# Reshaping a minibinder for pyruvate synthase

Our target was pyruvate synthase.

Target sequence: MIEIRIHGRGGQGAVTSSKLAGLAASIEGKYGQGLPFYGFERRGAPVEVYLRFDERPILVSSRVYEPDGIIVLDPILAELEGVVAQGLREGGFAVLNTLKDPGEIGYAGRLSRVAAVDATGIALKTLGQPITNTAILGAFARATDVVKLSSLEEAVRQILPGRFHGANIEALRTAYDETRVREM

Starting binder: NEELEEFLEQLVGEIEVIDADTDDGDEADELVEELRDDYEGYSIMLFFSDGKYYIVFVKNPDPFKQ

Predicted starting complex, target first:
């Protein structure tokens, strides 16, 4: 089982990101599950999604305290080690929406893999809006191969309205191609 | 809804549930963000079952710990 924590804010598409990733796993004959968690804080506070993947059915529906990896939708959150890297396993991975190079990330030295992509810039070019949920998944596929790019494209076609397919597939592909990965 | 009841049974705290009546993650997220200010002191989760989202409110900062 691979346990991942998604970090974002309300309106950044974290829920839809987890649904797309879970369906992509299912298309590949695997199991994927997301549990969005908003905490007890007010509107505008950070949002988490507990994302799990396995070759076997997932019987756990709980918080991820010690993730194998993180996916960070918000570029400000990506700088907040105390928030996004809490409990992140040594030798784990990070997939970050950031303009920084992977080596410039303060907590990168503890990880086996850090991926950086300008998901906001890609979303603006492809969607006309700074909604990073599909672009960040292109980076996730590139960095980890937990799910394949082609499976994410098919998940987009199954979940999103048809008018959004072309732009979101372009966002996935562009992010996949432009993601910068540092392996340790 | 047996999946939902099984999920609720593992949670610790006072529980309220709202049927979001949508399968769209962005619509469910928007509804949660509209409701958060009315549920200060509650942890909020989205649970997908039976083709739609349920909003689960628990009066506990960590509803998975006893």
């Amino acid at each position: 089982m691979i346990e991942i924590r998604i970090h974002g804010r309300g309106g950044q598409g974290a829920v839809t990101s987890s649904k797309l990733a879970g369906l992509a796993a299912s298309i590949e004959g695997k199991y994927g599950q997301g549990l969005p968690f908003y905490g007890f804080e007010r509107r505008g506070a950070p949002v988490e999604v507990y994302l799990r993947f396995d070759e076997r059915p997932i019987l756990v529906s709980s918080r991820v305290y010690e993730p194998d990896g993180i996916i960070v939708l918000d570029p400000i959150l990506a700088e907040l080690e105390g928030v996004v890297a809490q409990g992140l396993r040594e030798g784990g991975f990070a997939v970050l929406n950031t303009l920084k190079d992977p080596g410039e990330i303060g907590y990168a030295g503890r990880l086996s893999r850090v991926a950086a992509v300008d998901a906001t810039g890609i979303a603006l070019k492809t969607l006309g809006q700074p909604i990073t949920n599909t672009a960040i998944l292109g980076a996730f596929a590139r960095a980890t191969d937990v799910v394949k790019l082609s499976s994410l494209e098919e998940a987009v076609r199954q979940i999103l309205p048809g008018r959004f397919h072309g732009a979101n597939i372009e966002a996935l592909r562009t992010a996949y191609d432009e993601t910068r990965v540092r392996e340790m | 809804n047996e999946e939902l009841e099984e999920f609720l049974e593992q949670l610790v705290g006072e529980i309220e549930v709202i049927d979001a009546d949508t399968d769209d993650g962005d619509e469910a997220d928007e509804l949660v963000e509209e409701l958060r200010d009315d549920y200060e002191g509650y942890s909020i989760m989205l649970f997908f079952s039976d083709g739609k989202y349920y909003i689960v409110f628990v009066k506990n900062p960590d509803p998975f710990k006893q």

Every structure and every effect on binding here was computed rather than measured.

## Along the target's strand

The first candidate carried the binder mutations Glu34→Phe, Tyr53→Lys and Phe64→Gly, and predicted affinity fell steeply. Tyr53 had rested against the target's Val15, and Phe64, in a loop, against its Phe37, Ser62 and Arg63, while Glu34 had been peripheral. No reliable pose emerged, perhaps because two packing rings were gone, so the starting design stayed.

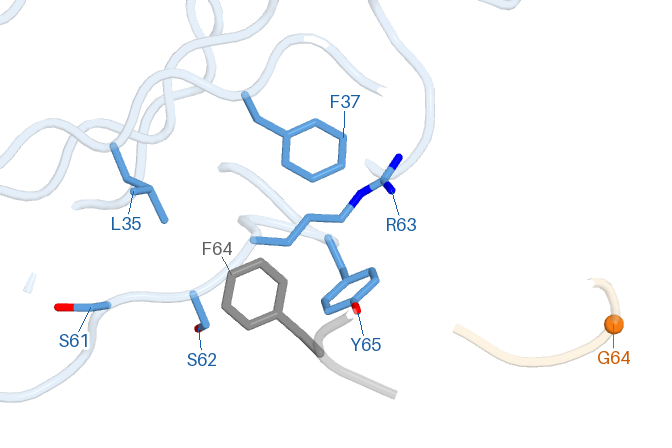
Phe64→Gly overlaid on the earlier pose, with the old side chain gray, the new residue orange, and target residues, including Phe37 and Arg63, blue. Dashes in these pictures mark polar contacts in a single prediction; the description keeps to bonds found in a majority of the models.

By the model's reckoning, the Gln10→Lys, Asp38→Lys and Met45→Phe candidate was a much weaker binder than the start. Gln10 had hydrogen-bonded to the backbone of target Ser61, Met45 had leaned on target Phe37, and Asp38 had lacked a steady partner. A rigid ring may have fitted poorly at 45, but the complex was too uncertain to tell.

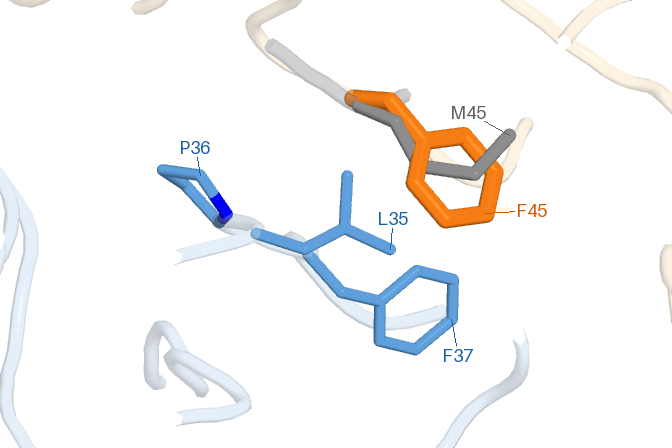
Met45→Phe beside target Leu35, Pro36 and Phe37.

When Ser43→Tyr, Ile44→Leu and Leu46→Phe were set against the start, computed binding was far inferior. All three lay on the binder's second strand, where Ser43 had touched target Phe37, and Ile44 and Leu46 had paired backbones with target Tyr38 and Pro36. Extra bulk may have disturbed that pairing, though no dependable pose showed it.

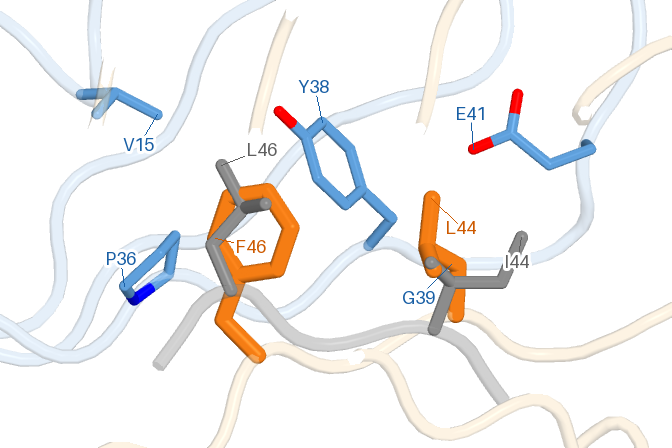
Leu46→Phe and Ile44→Leu near target Val15, Pro36 and Tyr38.

Next came Phe7→Tyr, Ser43→Thr, Met45→Phe and Phe64→Thr: a far poorer predicted binder than the start. Phe7, on the first helix, had covered target Leu35 and Ser61, and the other three had all met target Phe37. With the docking unresolved, disrupted hydrophobic packing remained a guess.

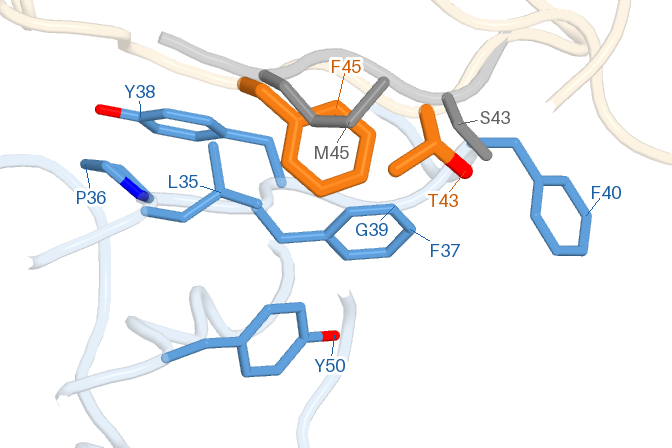
Met45→Phe and Ser43→Thr overlaid on the earlier pose, near target Leu35 and Phe37.

Together, Gln10→Ser, Asp29→Glu and Met45→Leu outperformed the start in predicted binding, and all were carried forward. On the second helix, Glu29 kept aspartate's hydrogen bonds to target Tyr38 and the Gly11 backbone, and its longer chain also lay against target Gly10. Leu45 reached target Leu35 as well as Phe37. This added packing plausibly outweighed the losses, which included Gln10's hydrogen bond.

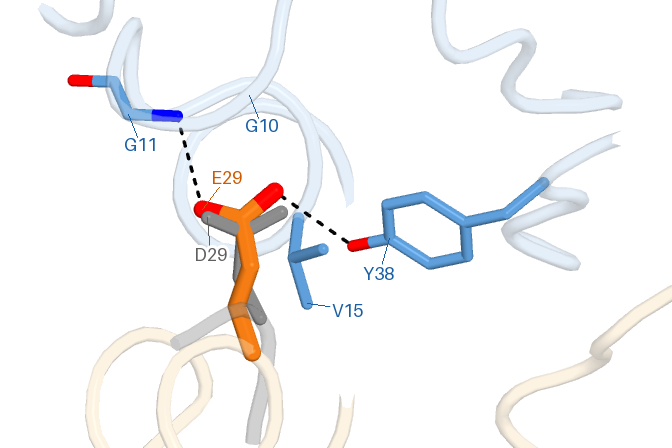
Asp29→Glu among target Gly10, Gly11 and Tyr38.

Under Phe7→Leu, Asp37→Trp and Leu46→Ser, modelled affinity dropped far below that of the new best design so far. Leu7 no longer reached target Leu35, and Trp37 found no lasting partner. Ser46 kept the backbone pairing and gained a hydrogen bond to target Tyr38, but gave up packing against target Val15 and Pro36. New polar contacts apparently could not replace buried hydrophobic surface.

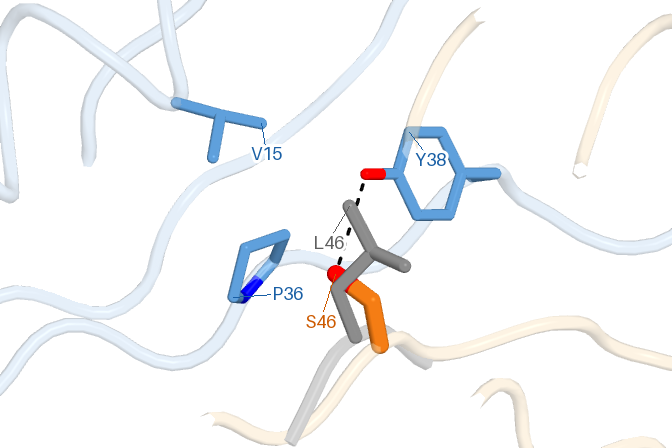
Leu46→Ser beside target Val15, Pro36 and Tyr38.

## The binder's tail loop and the target's helix

The model judged the Ser10→Gln, Ser43→Asn, Gly51→Asn and Phe64→Leu candidate a much weaker binder than the best design so far. Gln10 and Asn43 made hydrogen bonds to target Ser61 and the Phe40 backbone, respectively, while Asn51 held no steady contact. However, Leu64 missed target Phe37, which the ring had reached, and the pose shifted, shedding packing against target Phe40, Arg42 and Arg43.

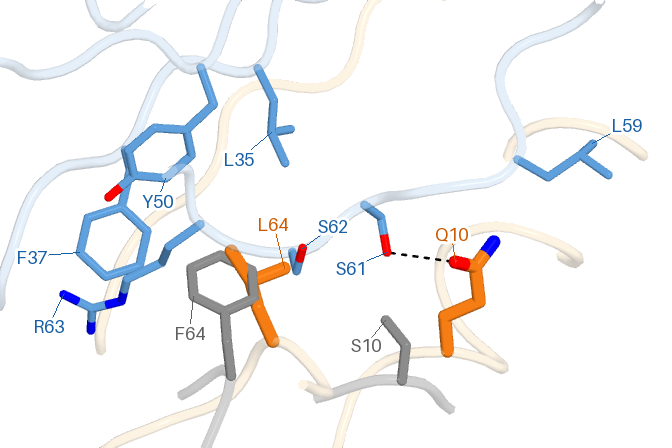
Phe64→Leu and Ser10→Gln near target Leu35, Phe37 and Ser61.

Compared with the best design so far, Asp26→Gly, Glu29→Leu and Phe47→Tyr gave greatly inferior predicted binding. Gly26 lost the hydrogen bond to target Thr16. Leu29 touched target Val15 and Tyr38, but its hydrocarbon side chain could not make glutamate's hydrogen bonds. Position 47 stayed marginal, so the lost polar anchors seemed the likelier cause.

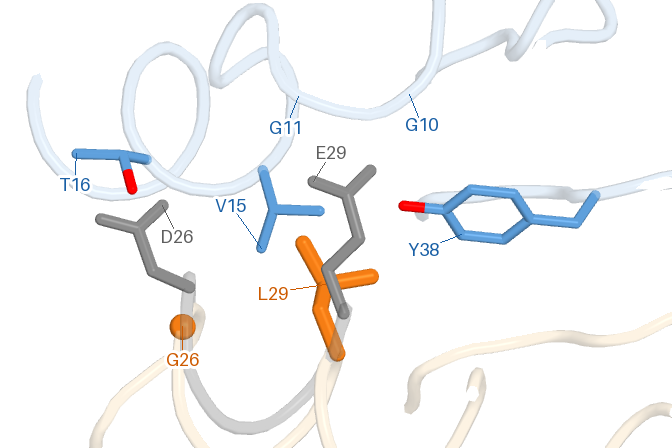
Glu29→Leu and Asp26→Gly near target Gly11, Thr16 and Tyr38.

Then came Gly25→Phe, Asn60→Ile and Pro63→Phe: expected to bind far more poorly than the best design so far. Gly25 had grazed the target's helix at Val15 and Thr16, Asn60 had brushed its Phe40, and Pro63 had sat against its Phe37. Replacing glycine and proline could have altered backbone shape, but no trustworthy pose was available to check.

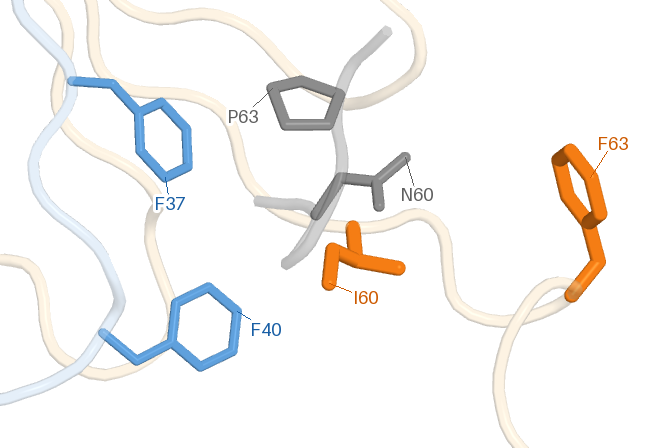
Pro63→Phe and Asn60→Ile overlaid on the earlier pose, beside target Phe37 and Phe40.

The combination of Gly41→Pro, Asp62→Tyr and Phe64→Tyr badly underperformed the best design so far in computed binding. Gly41 had only skimmed target Phe40, but Asp62 had formed a salt bridge with target Arg63, which tyrosine could not preserve. Phe64 had nestled among target Leu35, Phe37 and Tyr50, where a hydroxyl may have been unwelcome. The new arrangement remained uncertain.

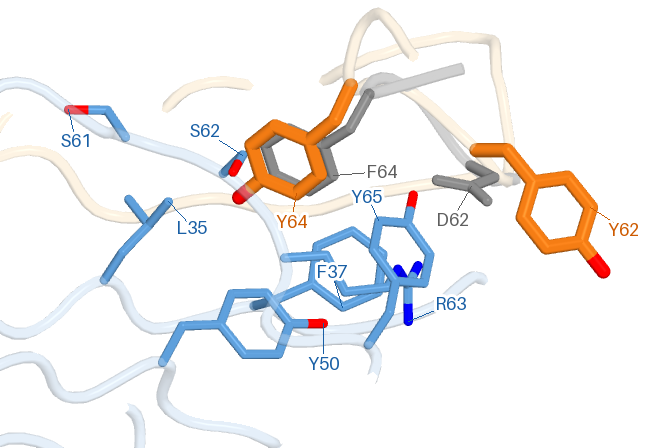
Phe64→Tyr and Asp62→Tyr overlaid on the earlier pose, near target Phe37, Arg63 and Tyr65.

With Ser43→Asn, Asp62→Asn and Phe64→Leu, predicted affinity went down sharply. The mutations neutralized the partner of target Arg63 and changed two neighbors of target Phe37. Losing both charge and ring may have loosened the tail, although the model offered no convincing complex.

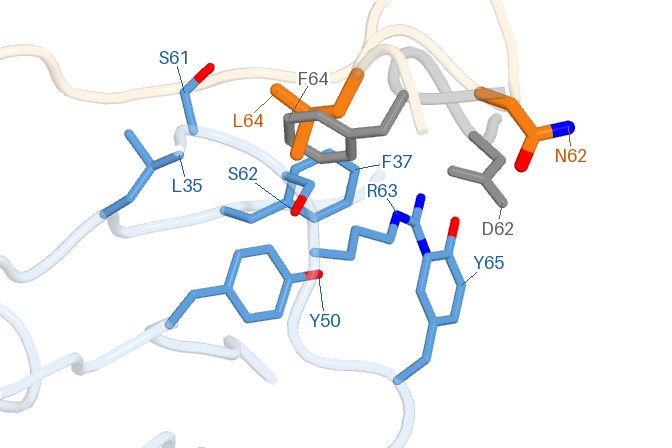
Phe64→Leu and Asp62→Asn near target Phe37, Arg63 and Tyr65.

## The paired strands and the binder's second helix

By the model's estimate, Asp23→Ile, Gly41→Leu and Leu46→Asn made a much weaker binder than the best design so far. Asp23 had bonded to target Lys19 through its own backbone, and Gly41 had made little contact. Asn46 put a polar amide where leucine had covered target Val15, Pro36 and Tyr38, a possible mismatch that no reliable pose could confirm.

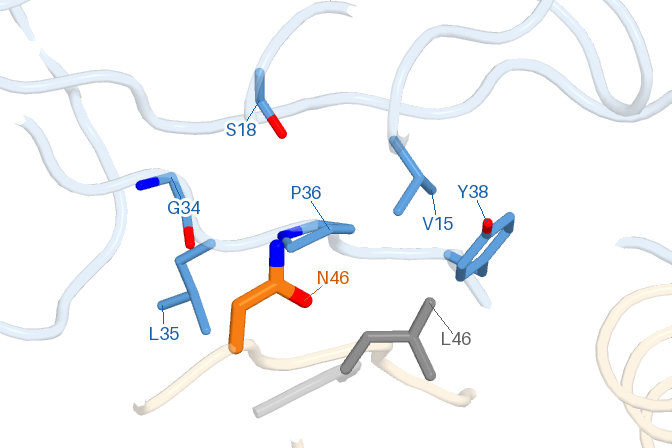
Leu46→Asn overlaid on the earlier pose, near target Val15, Pro36 and Tyr38.

Set against the best design so far, the Glu34→Asp, Leu46→Tyr and Pro63→Trp candidate showed far inferior modelled binding. Glu34 had hardly touched the target, whereas Leu46 and Pro63 had both pressed against its strand. Large aromatic groups may have crowded those sites, but the binder could not be placed with confidence.

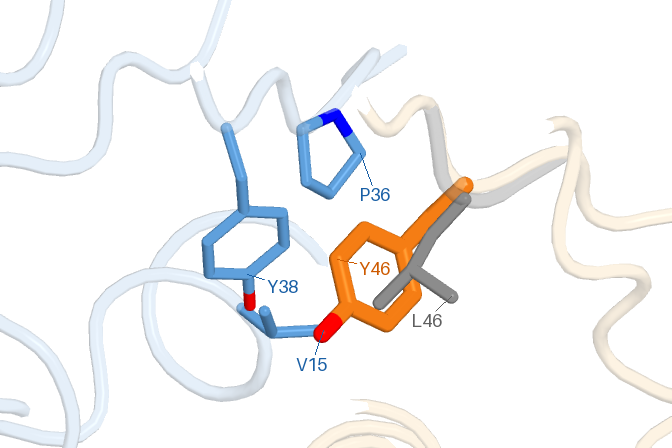
Leu46→Tyr overlaid on the earlier pose, beside target Val15, Pro36 and Tyr38.

Asp26→Asn, Ser43→Tyr and Asn60→Met followed: predicted to bind much more poorly than the best design so far. Asp26 had hydrogen-bonded to target Thr16, Ser43 had met target Phe37, and Asn60 had been peripheral. Tyrosine was perhaps too large at 43, though the geometry was unresolved.

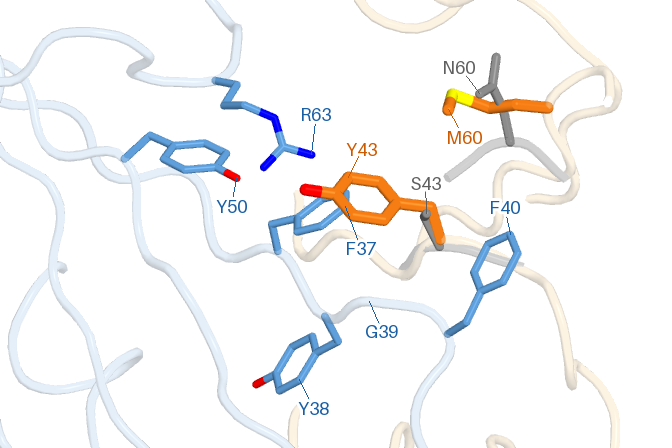
Ser43→Tyr and Asn60→Met overlaid on the earlier pose, near target Phe37 and Phe40.

As a set, Glu30→Arg, Glu33→Phe, Ser43→Asn and Leu46→Val surpassed the best design so far in predicted binding and were kept. Phe33 traded glutamate's contacts with target Arg43 for packing against target Gly10, Tyr38 and Ala45, a surface suited to a flat, nonpolar ring. Asn43 added contact with target Phe40, Val46 preserved the strand pairing while losing target Val15, and Arg30 had no steady partner. Asn43 had also appeared in losing candidates, a reminder that a group's outcome was no verdict on each member.

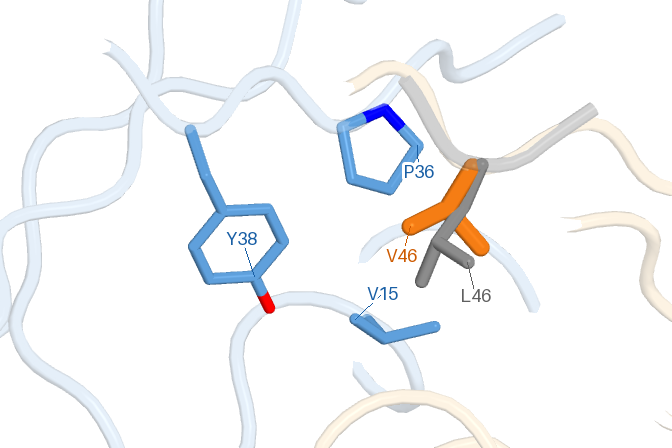
Leu46→Val beside target Val15, Pro36 and Tyr38.

Under Glu29→Asp, Phe33→Glu and Leu45→Ala, computed affinity fell far below that of this updated design. Asp29 retained the hydrogen bonds but lost the packing against target Gly10 and Tyr38. Glu33 merely brushed that same patch, and Ala45 scarcely reached target Leu35 and Phe37. Hydrogen bonds alone seemed insufficient here.

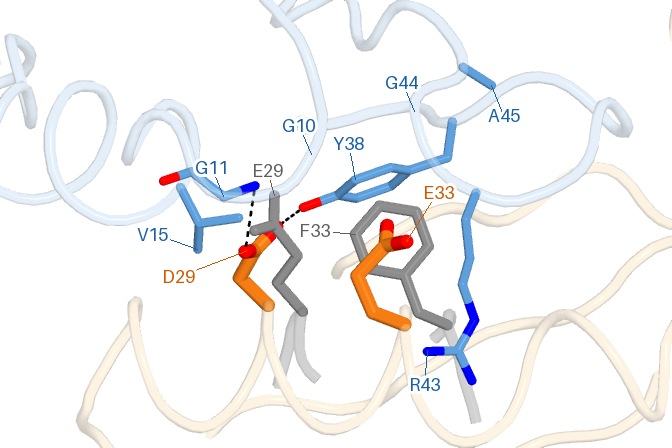
Glu29→Asp and Phe33→Glu near target Gly10, Tyr38 and Ala45.

The model rated the Phe33→Pro, Asn43→Phe and Phe64→Leu candidate a far weaker binder than the best design so far. Proline removed the ring lying on target Tyr38 and may have kinked the binder's helix, while the other mutations reshaped residues that had touched target Phe37. No credible pose separated these effects.

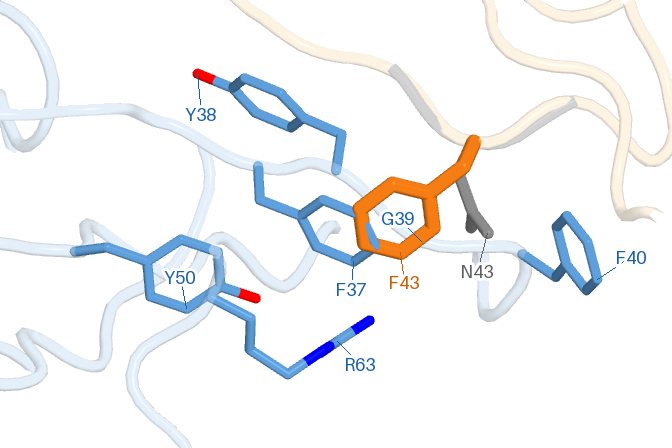
Asn43→Phe overlaid on the earlier pose, near target Phe37 and Phe40.

When Glu2→Lys, Arg36→Ala and Asn60→Ser were weighed against the best design so far, predicted binding was superior, and they were adopted. Binder Arg36 had sat close to target Arg42, positive charge against positive charge. Ala36 still packed there without that repulsion, and the binder's Tyr39 backbone and Ile44 gained contacts with the same arginine. Lys2 and Ser60 had no steady partners, so charge relief was a plausible explanation, though never tested alone.

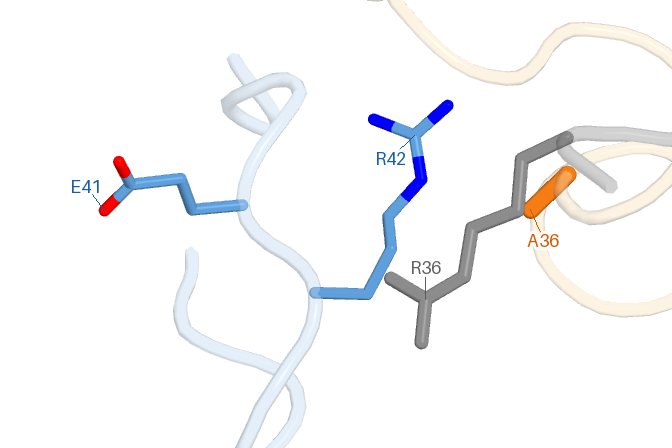
Arg36→Ala beside target Glu41 and Arg42.

## The whole interface

That candidate was the overall best, predicted to bind far better than the start. It carried Glu2→Lys, Gln10→Ser, Asp29→Glu, Glu30→Arg, Glu33→Phe, Arg36→Ala, Ser43→Asn, Met45→Leu, Leu46→Val and Asn60→Ser.

Final binder: NKELEEFLESLVGEIEVIDADTDDGDEAERLVFELADDYEGYNILVFFSDGKYYIVFVKSPDPFKQ

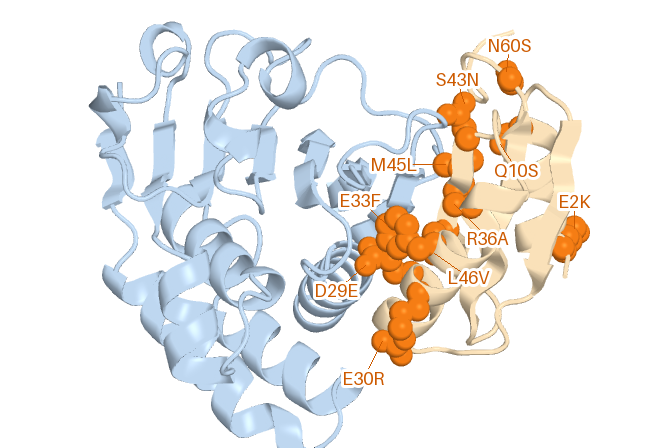
The final complex, with the target pale blue, the binder pale orange and the changed side chains as orange spheres.

So what did this target want? Mutations always came in groups, so each preference was an inference. The predictions favored a binder strand paired with target Pro36 and Tyr38, carrying medium-sized aliphatic residues at 44, 45 and 46 and a compact polar one at 43.

On the binder's second helix, they favored hydrogen-bond acceptors at Asp26 and Glu29, a ring at 33 against target Tyr38, and a small neutral residue at 36 beside target Arg42. Elsewhere they favored keeping the binder's Phe7, Tyr53, Pro63 and Phe64 for packing, and acidic Asp62 opposite target Arg63.

They argued against aromatic bulk at binder positions 43, 45, 46 and 63, polar side chains at 46, replacing Phe64, and positive charge next to the target's Arg42.